# Reading a minibinder's interface with coatomer subunit zeta

The surface this binder covers on coatomer subunit zeta, from Kickxellomycotina, takes in a greasy N-terminal stretch, an acidic patch beside a hydrophobic loop, and a long linker leading into the C-terminal helix. The binder is a 93-residue miniprotein with three helices.

Target sequence: MVNLSLYTVRAIVMLDNEGNRLLAKYYSREQGTPMSHKTTKEQKRFESDLFSKTRKSTSEIILYEGQTVVFKYVNDVYFYLIGNPEENELLLSSVLNGLVEAISLLLKHNLDKRSLLDNLDMVVIALDEAIDDGIALETDPNVIASNVSKRGMDTIDVSLGDINEQSIMDAYKHVKDRINLALLR

Starting binder: SRERERVERLMNEMADAIERFMDRKANADLRRFPPTLSRFVAFARNIANFLEEVKAAGNFDDDPAYLRLRRKVLEFLDFVDGFIERYREARRQ

Here is the predicted structure of the unmutated complex.
């Protein structure tokens, strides 16, 4: 059995301490989308269930309706990352922890409902740095936060770009070599 | 077999994901080169991991889904290479 998984993340949900949605992204697929994700009505019911089951929990992982759910509570906000039940729980946990820490960094360690709502545009950008269409891209909170900050620049900052540019180029050369090697038969 | 059909379906899904990724990033801003290239590298790592698992799963050299995936992967590398070249050209000015 080969571990061929591409769409690691099915949804990310942020609820307040009353269980109300602050922000949610459900990464829909034509086939394989769980019933709980298909309509706004089912999503809201699913979120209510998650809140009810997790608000008193000492665990940061549950299995619910055939899905792995990792979650984290910070001040007055609950963060949930939902994935395929066959996914590596450590990978899902790394994605969630990296994203929450990145948001915390971007909010100058003042992560709560108010600061999230005041900065939703930045939070959405951070989500998109970490997860692209259900594919986990980045788990390092410093990389996520740095990339979000750099996207706010209107002009090319040559000195800042020079510091990071060579290491990113080297990373590309390395992954390109991996791809070319994998294509050889 | 069901496992071979599963792998074929996933290869077509990856080819579709590559195409959608390139479409979403077609007009990437050269002023944001480091974070944009960082994202392309992250996606390329997903491609590399996937291809390595397909290679481990068996021989798909003549499979239409694999041939399509291989073509999209090569298009992706050309897409990233083109982005890098446009940046180098802009920097020289």
């Amino acid at each position: 059995m080969v571990n061929l998984s591409l769409y690691t993340v099915r949804a990310i949900v942020m609820l307040d301490n009353e269980g109300n949605r602050l922000l949610a992204k459900y990464y829909s697929r034509e086939q394989g989308t769980p019933m709980s994700h298909k309509t706004t009505k089912e999503q809201k019911r699913f979120e209510s269930d998650l809140f009810s089951k997790t608000r008193k929990s000492t665990s940061e992982i549950i299995l619910y309706e055939g899905q792995t759910v990792v979650f984290k509570y910070v001040n007055d906000v609950y963060f949930y990352l939902i994935g395929n039940p066959e996914e590596n729980e450590l990978l899902l946990s790394s994605v969630l922890n990296g994203l929450v820490e990145a948001i915390s960094l971007l909010l100058k360690h003042n992560l709560d409902k108010r600061s999230l709502l005041d900065n939703l545009d930045m939070v959405v950008i951070a989500l998109d740095e970490a997860i692209d269409d259900g594919i986990a891209l980045e788990t390092d909170p410093n990389v996520i936060a740095s990339n979000v900050s750099k996207r706010g620049m209107d002009t090319i900052d040559v000195s800042l770009g020079d510091i990071n540019e060579q290491s990113i180029m080297d990373a590309y050369k390395h992954v390109k070599d991996r791809i070319n090697l994998a294509l050889l038969r | 077999s069901r496992e071979r059909e599963r792998v074929e379906r996933l290869m077509n899904e990856m080819a579709d994901a590559i195409e959608r990724f390139m479409d979403r990033k077609a007009n990437a801003d050269l002023r944001r080169f480091p974070p944009t290239l960082s994202r392309f590298v992250a996606f390329a790592r997903n491609i590399a991991n996937f291809l390595e698992e397909v290679k481990a799963a068996g021989n798909f050299d003549d499979d239409p889904a694999y041939l399509r995936l291989r073509r999209k992967v090569l298009e992706f590398l050309d897409f990233v290479d083109g982005f890098i070249e446009r940046y180098r050209e802009a920097r020289r000015q």

All structures and binding effects here are model predictions, and experiments might show something different. Each mutant is built on the template, the best design so far, and compared with it. Swaps are always in the binder.

## The two ends of the target

Q: Binder Ala44, in helix 2, rests on target Val175, while loop residue Leu30 has no lasting contact. Do tyrosine in place of Ala44 and phenylalanine in place of Leu30 leave binding better or worse?

A: Worse, by prediction, so the template stands. Phe30 finds no steady partner. Tyr44 reaches target Tyr172, Val175 and Ile179, but binder Arg70 and Leu74 lose target Leu183, and binder Leu77 loses a hydrogen bond. The large ring may wedge helix 3 away.

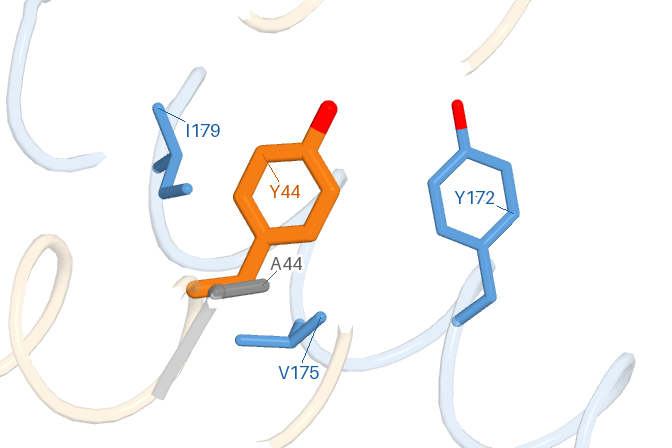
Tyrosine (orange) in place of Ala44 (gray), with target Tyr172, Val175 and Ile179 in blue. Only one of the repeated predictions is pictured each time, with dashes for its possible hydrogen bonds; the text follows the consensus of the predictions, so the two can differ.

Q: Binder Leu10, in helix 1, leans on target Leu4. With phenylalanine in place of Leu10 and glutamate in place of the unengaged Leu30, how well does this mutant bind?

A: Probably about as well as before, the model says, and neither swap is kept. Phe10 holds target Leu4 and adds Ser5, while Glu30 stays unengaged. Either greasy side chain seems to serve at position 10.

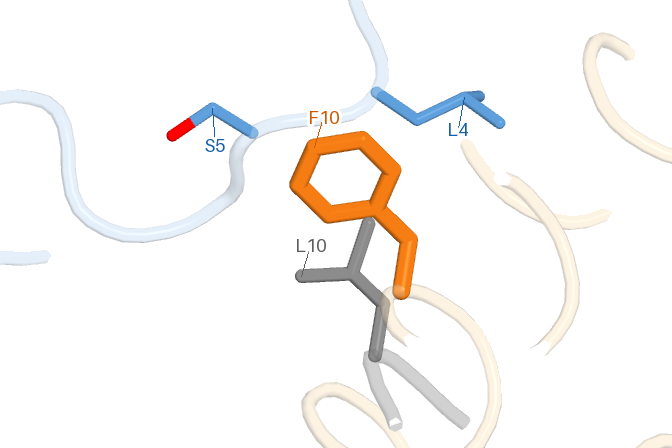
Phenylalanine in place of Leu10, with target Leu4 and Ser5.

## The acidic patch and its rim

Q: Binder Arg39, in helix 2, hydrogen-bonds to the target's Asp128 backbone, pairs with Glu129 and touches Leu137, close to positive Arg151. Binder loop residue Asp61 pairs with target Arg185. Do lysine in place of Arg39 and proline in place of Asp61 hurt binding?

A: No, they are predicted to help, and this mutant becomes the template. Lys39 keeps the backbone bond and lies against target Glu129 and Leu137, still near Arg151. Pro61 only grazes target Arg185. Both salt bridges are gone, so the contacts do not explain the gain.

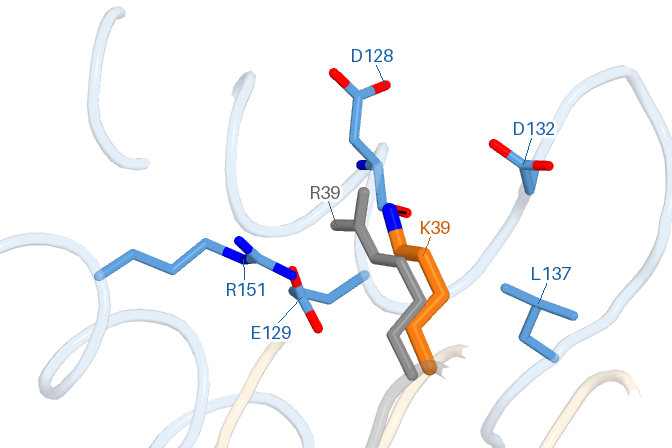
Lysine in place of Arg39, with target Asp128, Glu129, Leu137 and Arg151.

Q: Binder Pro35, early in helix 2, nestles against target Asn147, Lys150 and Arg151. Binder Tyr66, in helix 3, brushes target Leu183. With tyrosine in place of Pro35 and tryptophan in place of Tyr66, is binding tightened or loosened?

A: Loosened, by the look of the prediction, so both are dropped. Tyr35 hydrogen-bonds to target Glu129 and Arg151, and Trp66 settles on target Leu183. However, binder Ser38 loses target Asn147 and binder Lys39 loses target Leu137. Added bulk may disturb the seating of helix 2.

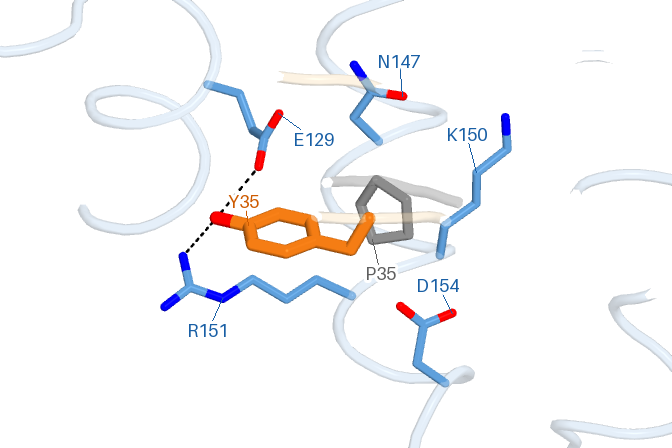
Tyrosine in place of Pro35, with target Glu129, Asn147, Lys150 and Arg151.

## The C-terminal helix and the hydrophobic loop

Q: Binder Ile47, in helix 2, presses on target Ile179. Binder Asp81, in helix 3, bonds to target Tyr172 and Lys176. What's the verdict on histidine in place of Ile47 and glutamate in place of Asp81?

A: Unfavourable, with far weaker predicted binding, and the template stays. Glu81 preserves the aspartate's contacts. His47 leaves target Ile179 and merely skims Leu6, while binder Leu51 loses target Ala182. A polar ring in a greasy seam is the likelier cause, though it is not tested alone.

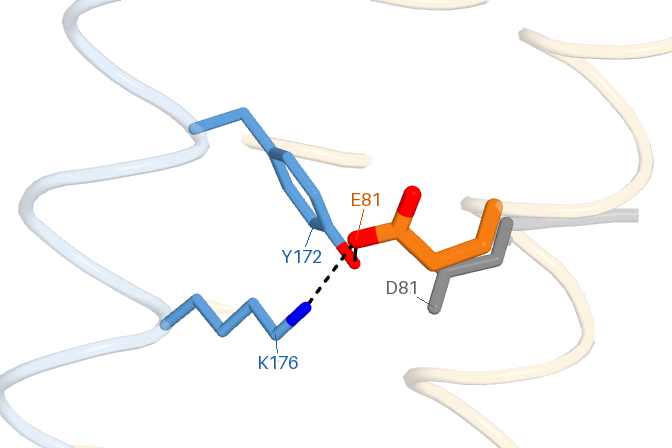
Glutamate in place of Asp81, with target Tyr172 and Lys176.

Q: In binder helix 2, Phe43 covers target Ile135 and Leu137, and Asn46 lightly brushes the same loop. Do methionine in place of Phe43 and valine in place of Asn46 leave binding better or worse?

A: Better, as computed, and both enter the template. Met43 contacts target Leu137, while Val46 takes over target Ile135. A small hydrophobic side chain plausibly suits this loop more than a polar amide does.

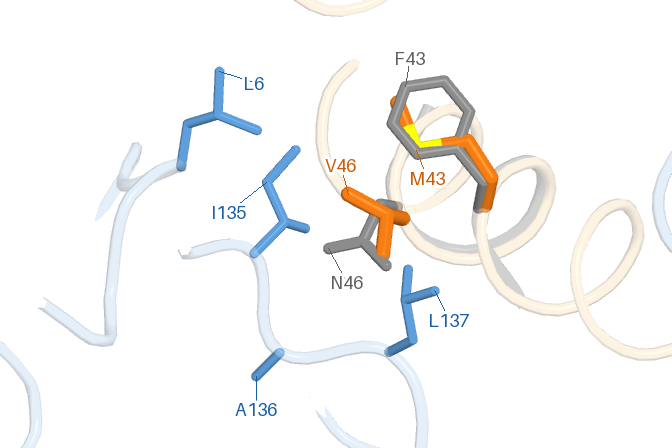
Valine in place of Asn46 and methionine in place of Phe43, with target Leu6, Ile135, Ala136 and Leu137.

Q: Binder Arg24, in helix 1, bridges target Asp132 and Asp133, and binder Val46 sits on target Ile135. With lysine in place of Arg24 and leucine in place of Val46, how well does this mutant bind?

A: Far less well than before, by prediction, so it is set aside. Lys24 pairs only with target Asp132, and Leu46 grazes several residues without settling on any. Leucine may fit poorly where compact valine fits, and lysine may be too narrow to span both aspartates.

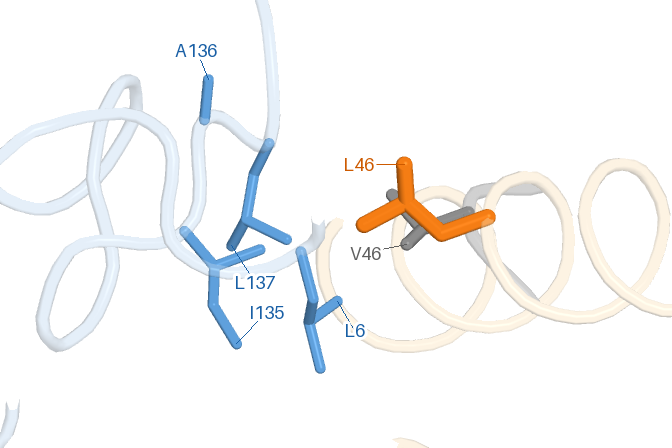
Leucine in place of Val46, with target Leu6, Ile135, Ala136 and Leu137.

## Around the C-terminal helix

Q: In binder helix 3, Tyr66 now hydrogen-bonds to target Arg185, and Tyr87 to target Glu165. Do phenylalanine in place of Tyr66 and lysine in place of Tyr87 hurt binding?

A: Yes, modelled binding suffers, and the tyrosines stay. Phe66 lies against target Leu183 and Arg185 but has no hydroxyl to bond with. Lys87 makes no lasting contact, although its charge might seem to suit a glutamate. Losing either hydrogen bond could matter.

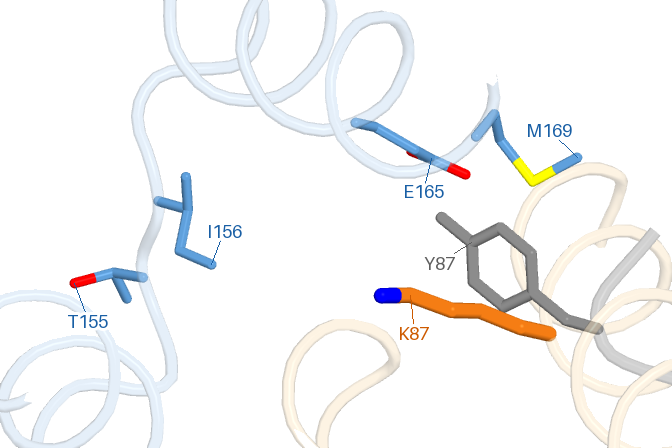
Lysine in place of Tyr87, with target Thr155, Ile156, Glu165 and Met169.

Q: Binder Arg6, in helix 1, skims target Val2 and Leu4. Binder Glu52, in helix 2, forms a salt bridge with target Arg178. With tryptophan in place of Arg6 and tyrosine in place of Glu52, is binding tightened or loosened?

A: Loosened, in the model, so the template holds. Trp6 rests on target Leu4. Tyr52 touches target Ala182 and bonds to the Arg178 backbone. The new packing apparently fails to repay the lost charge pair.

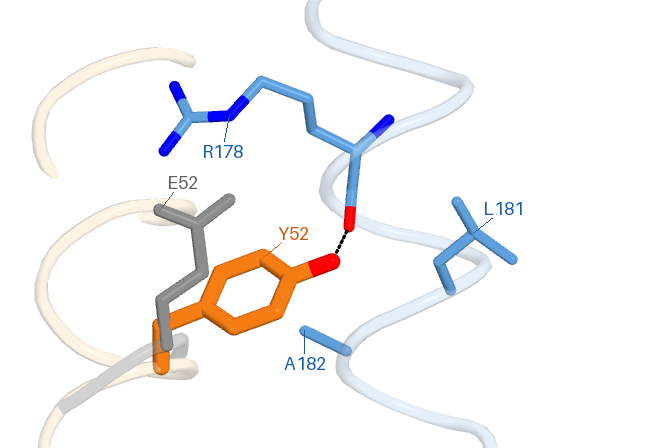
Tyrosine in place of Glu52, with target Arg178, Leu181 and Ala182.

## The hydrophobic loop and the tail

Q: Binder Met43 touches target Leu137, and binder Arg88, in helix 3, just reaches target Met169. What's the verdict on phenylalanine in place of Met43 and glutamate in place of Arg88?

A: Neutral. Predicted binding is about unchanged, and neither is adopted. Each new residue makes its predecessor's contact. Since phenylalanine returns at little apparent cost, Val46 may underlie the earlier gain, although the accompanying swap leaves that uncertain.

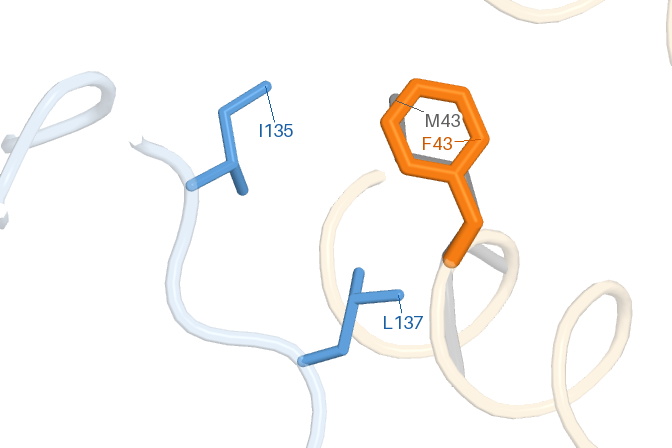
Phenylalanine in place of Met43, with target Ile135 and Leu137.

Q: Binder Lys55, late in helix 2, bonds to the target's Leu181 backbone and lies along Arg185. Does arginine in place of Lys55 leave binding better or worse?

A: Neither; computed binding looks about equal, and lysine stays. Arg55 repeats both contacts, suggesting that either long, positive hydrogen-bond donor will do.

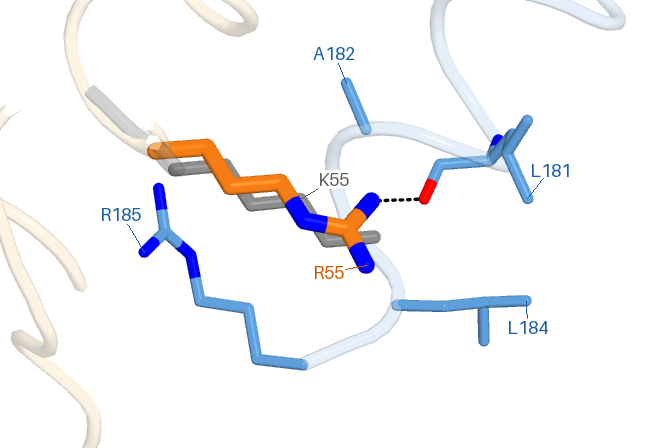
Arginine in place of Lys55, with target Leu181, Ala182, Leu184 and Arg185.

## The linker and its neighbouring helices

Q: Binder loop residue Arg32 lies against target Arg151 and bonds to its backbone. With aspartate in place of Arg32, how well does this mutant bind?

A: Probably better than before, the prediction says, and it becomes the template. Asp32 bonds to the backbone of target Gly152 instead. This lone swap earns the credit, perhaps by removing a positive charge beside target Arg151, though no new salt bridge appears.

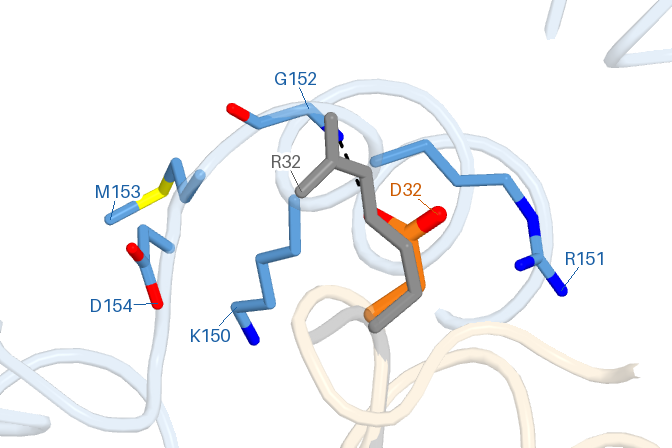
Aspartate in place of Arg32, with target Lys150, Arg151, Gly152 and Asp154.

Q: Binder Val41, in helix 2, meets target Ala171 and Tyr172, and binder Lys55 holds the target's Leu181 backbone. Do threonine in place of Val41 and arginine in place of Lys55 hurt binding?

A: No, expected binding is essentially unchanged, and the template is retained. Thr41 keeps both neighbours, probably because it is shaped like valine. Arg55 keeps the backbone bond and adds contact with target Arg185.

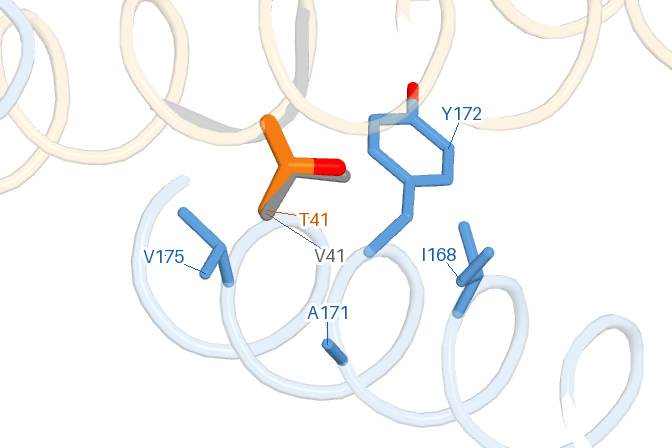
Threonine in place of Val41, with target Ile168, Ala171, Tyr172 and Val175.

Q: Binder Pro35 fits against target Asn147, Lys150 and Arg151. Binder Arg91, in helix 3, bonds to the target's Ile156 backbone and pairs with Glu165. With alanine in place of Pro35 and lysine in place of Arg91, is binding tightened or loosened?

A: Loosened, as modelled, so neither carries forward. Ala35 retains only packing against target Arg151. Lys91 pairs with target Asp162 and Glu165 but releases Ile156. Both swaps give up a hydrogen bond to the linker, which may explain the decline.

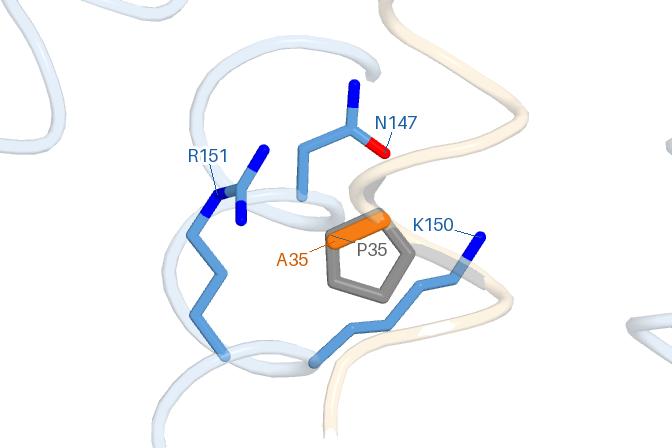
Alanine in place of Pro35, with target Asn147, Lys150 and Arg151.

Q: Binder Arg45, in helix 2, leans on target Val175. Binder Val73, in helix 3, scarcely reaches target Ile179 and Leu183. What's the verdict on alanine in place of Arg45 and serine in place of Val73?

A: Neutral, with predicted binding about the same, so the template remains. Both small residues only graze the target, while binder Lys55 gains target Ala182 and binder Ile84 gains target Met169. The old side chains may contribute little, or these gains may compensate.

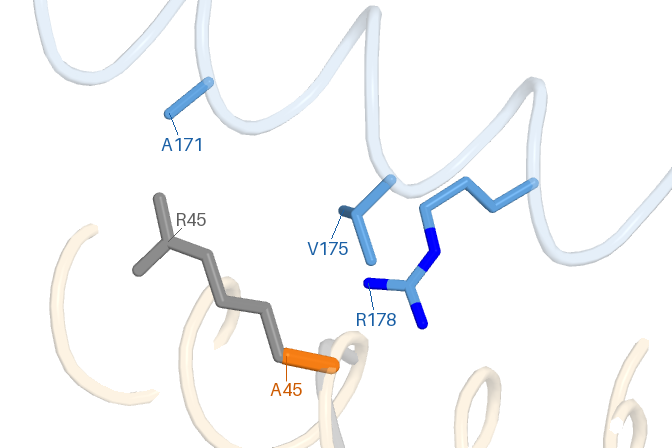
Alanine in place of Arg45, with target Ala171, Val175 and Arg178.

## The whole interface

The best design carries Asp32, Lys39, Met43, Val46 and Pro61. It is predicted to bind far better than the starting binder, and its interface is modelled with confidence.

Final binder: SRERERVERLMNEMADAIERFMDRKANADLRDFPPTLSKFVAMARVIANFLEEVKAAGNFPDDPAYLRLRRKVLEFLDFVDGFIERYREARRQ

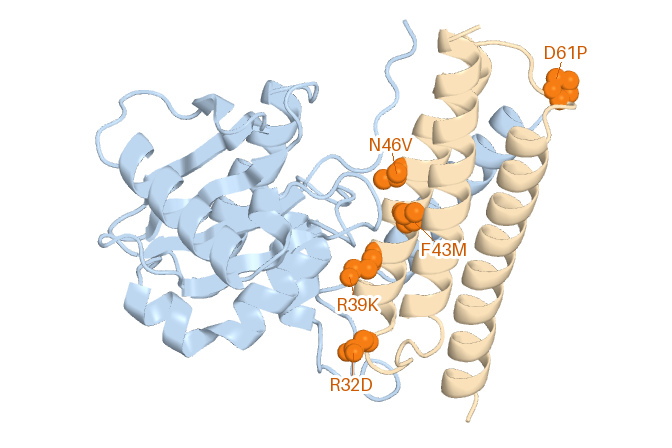
The final complex, with the target pale blue, the binder pale orange and side chains changed from the start as orange spheres.

The predictions favour a hydrophobic centre with closely fitted side chains: compact Val46 against target Ile135, Ile47 against target Ile179, small Ala44 against target Val175, and methionine or phenylalanine at 43 against target Leu137. Leucine or phenylalanine at 10 covers target Leu4.

Around that centre, the clearest preference is aspartate over arginine at binder position 32, beside the linker. Paired swaps also support keeping binder Pro35 by target Arg151, Lys39 together with Pro61, and the polar anchors: Arg24 on the target's aspartates, Glu52 on target Arg178, Tyr66 at the tail, and Tyr87 and Arg91 at target Glu165. Binder positions 41, 45, 55, 73 and 88 appear to tolerate the swaps tried.

The predictions argue against bulky rings at binder positions 35 and 44, leucine at 46, a polar ring at 47, and trading the polar anchors for extra packing.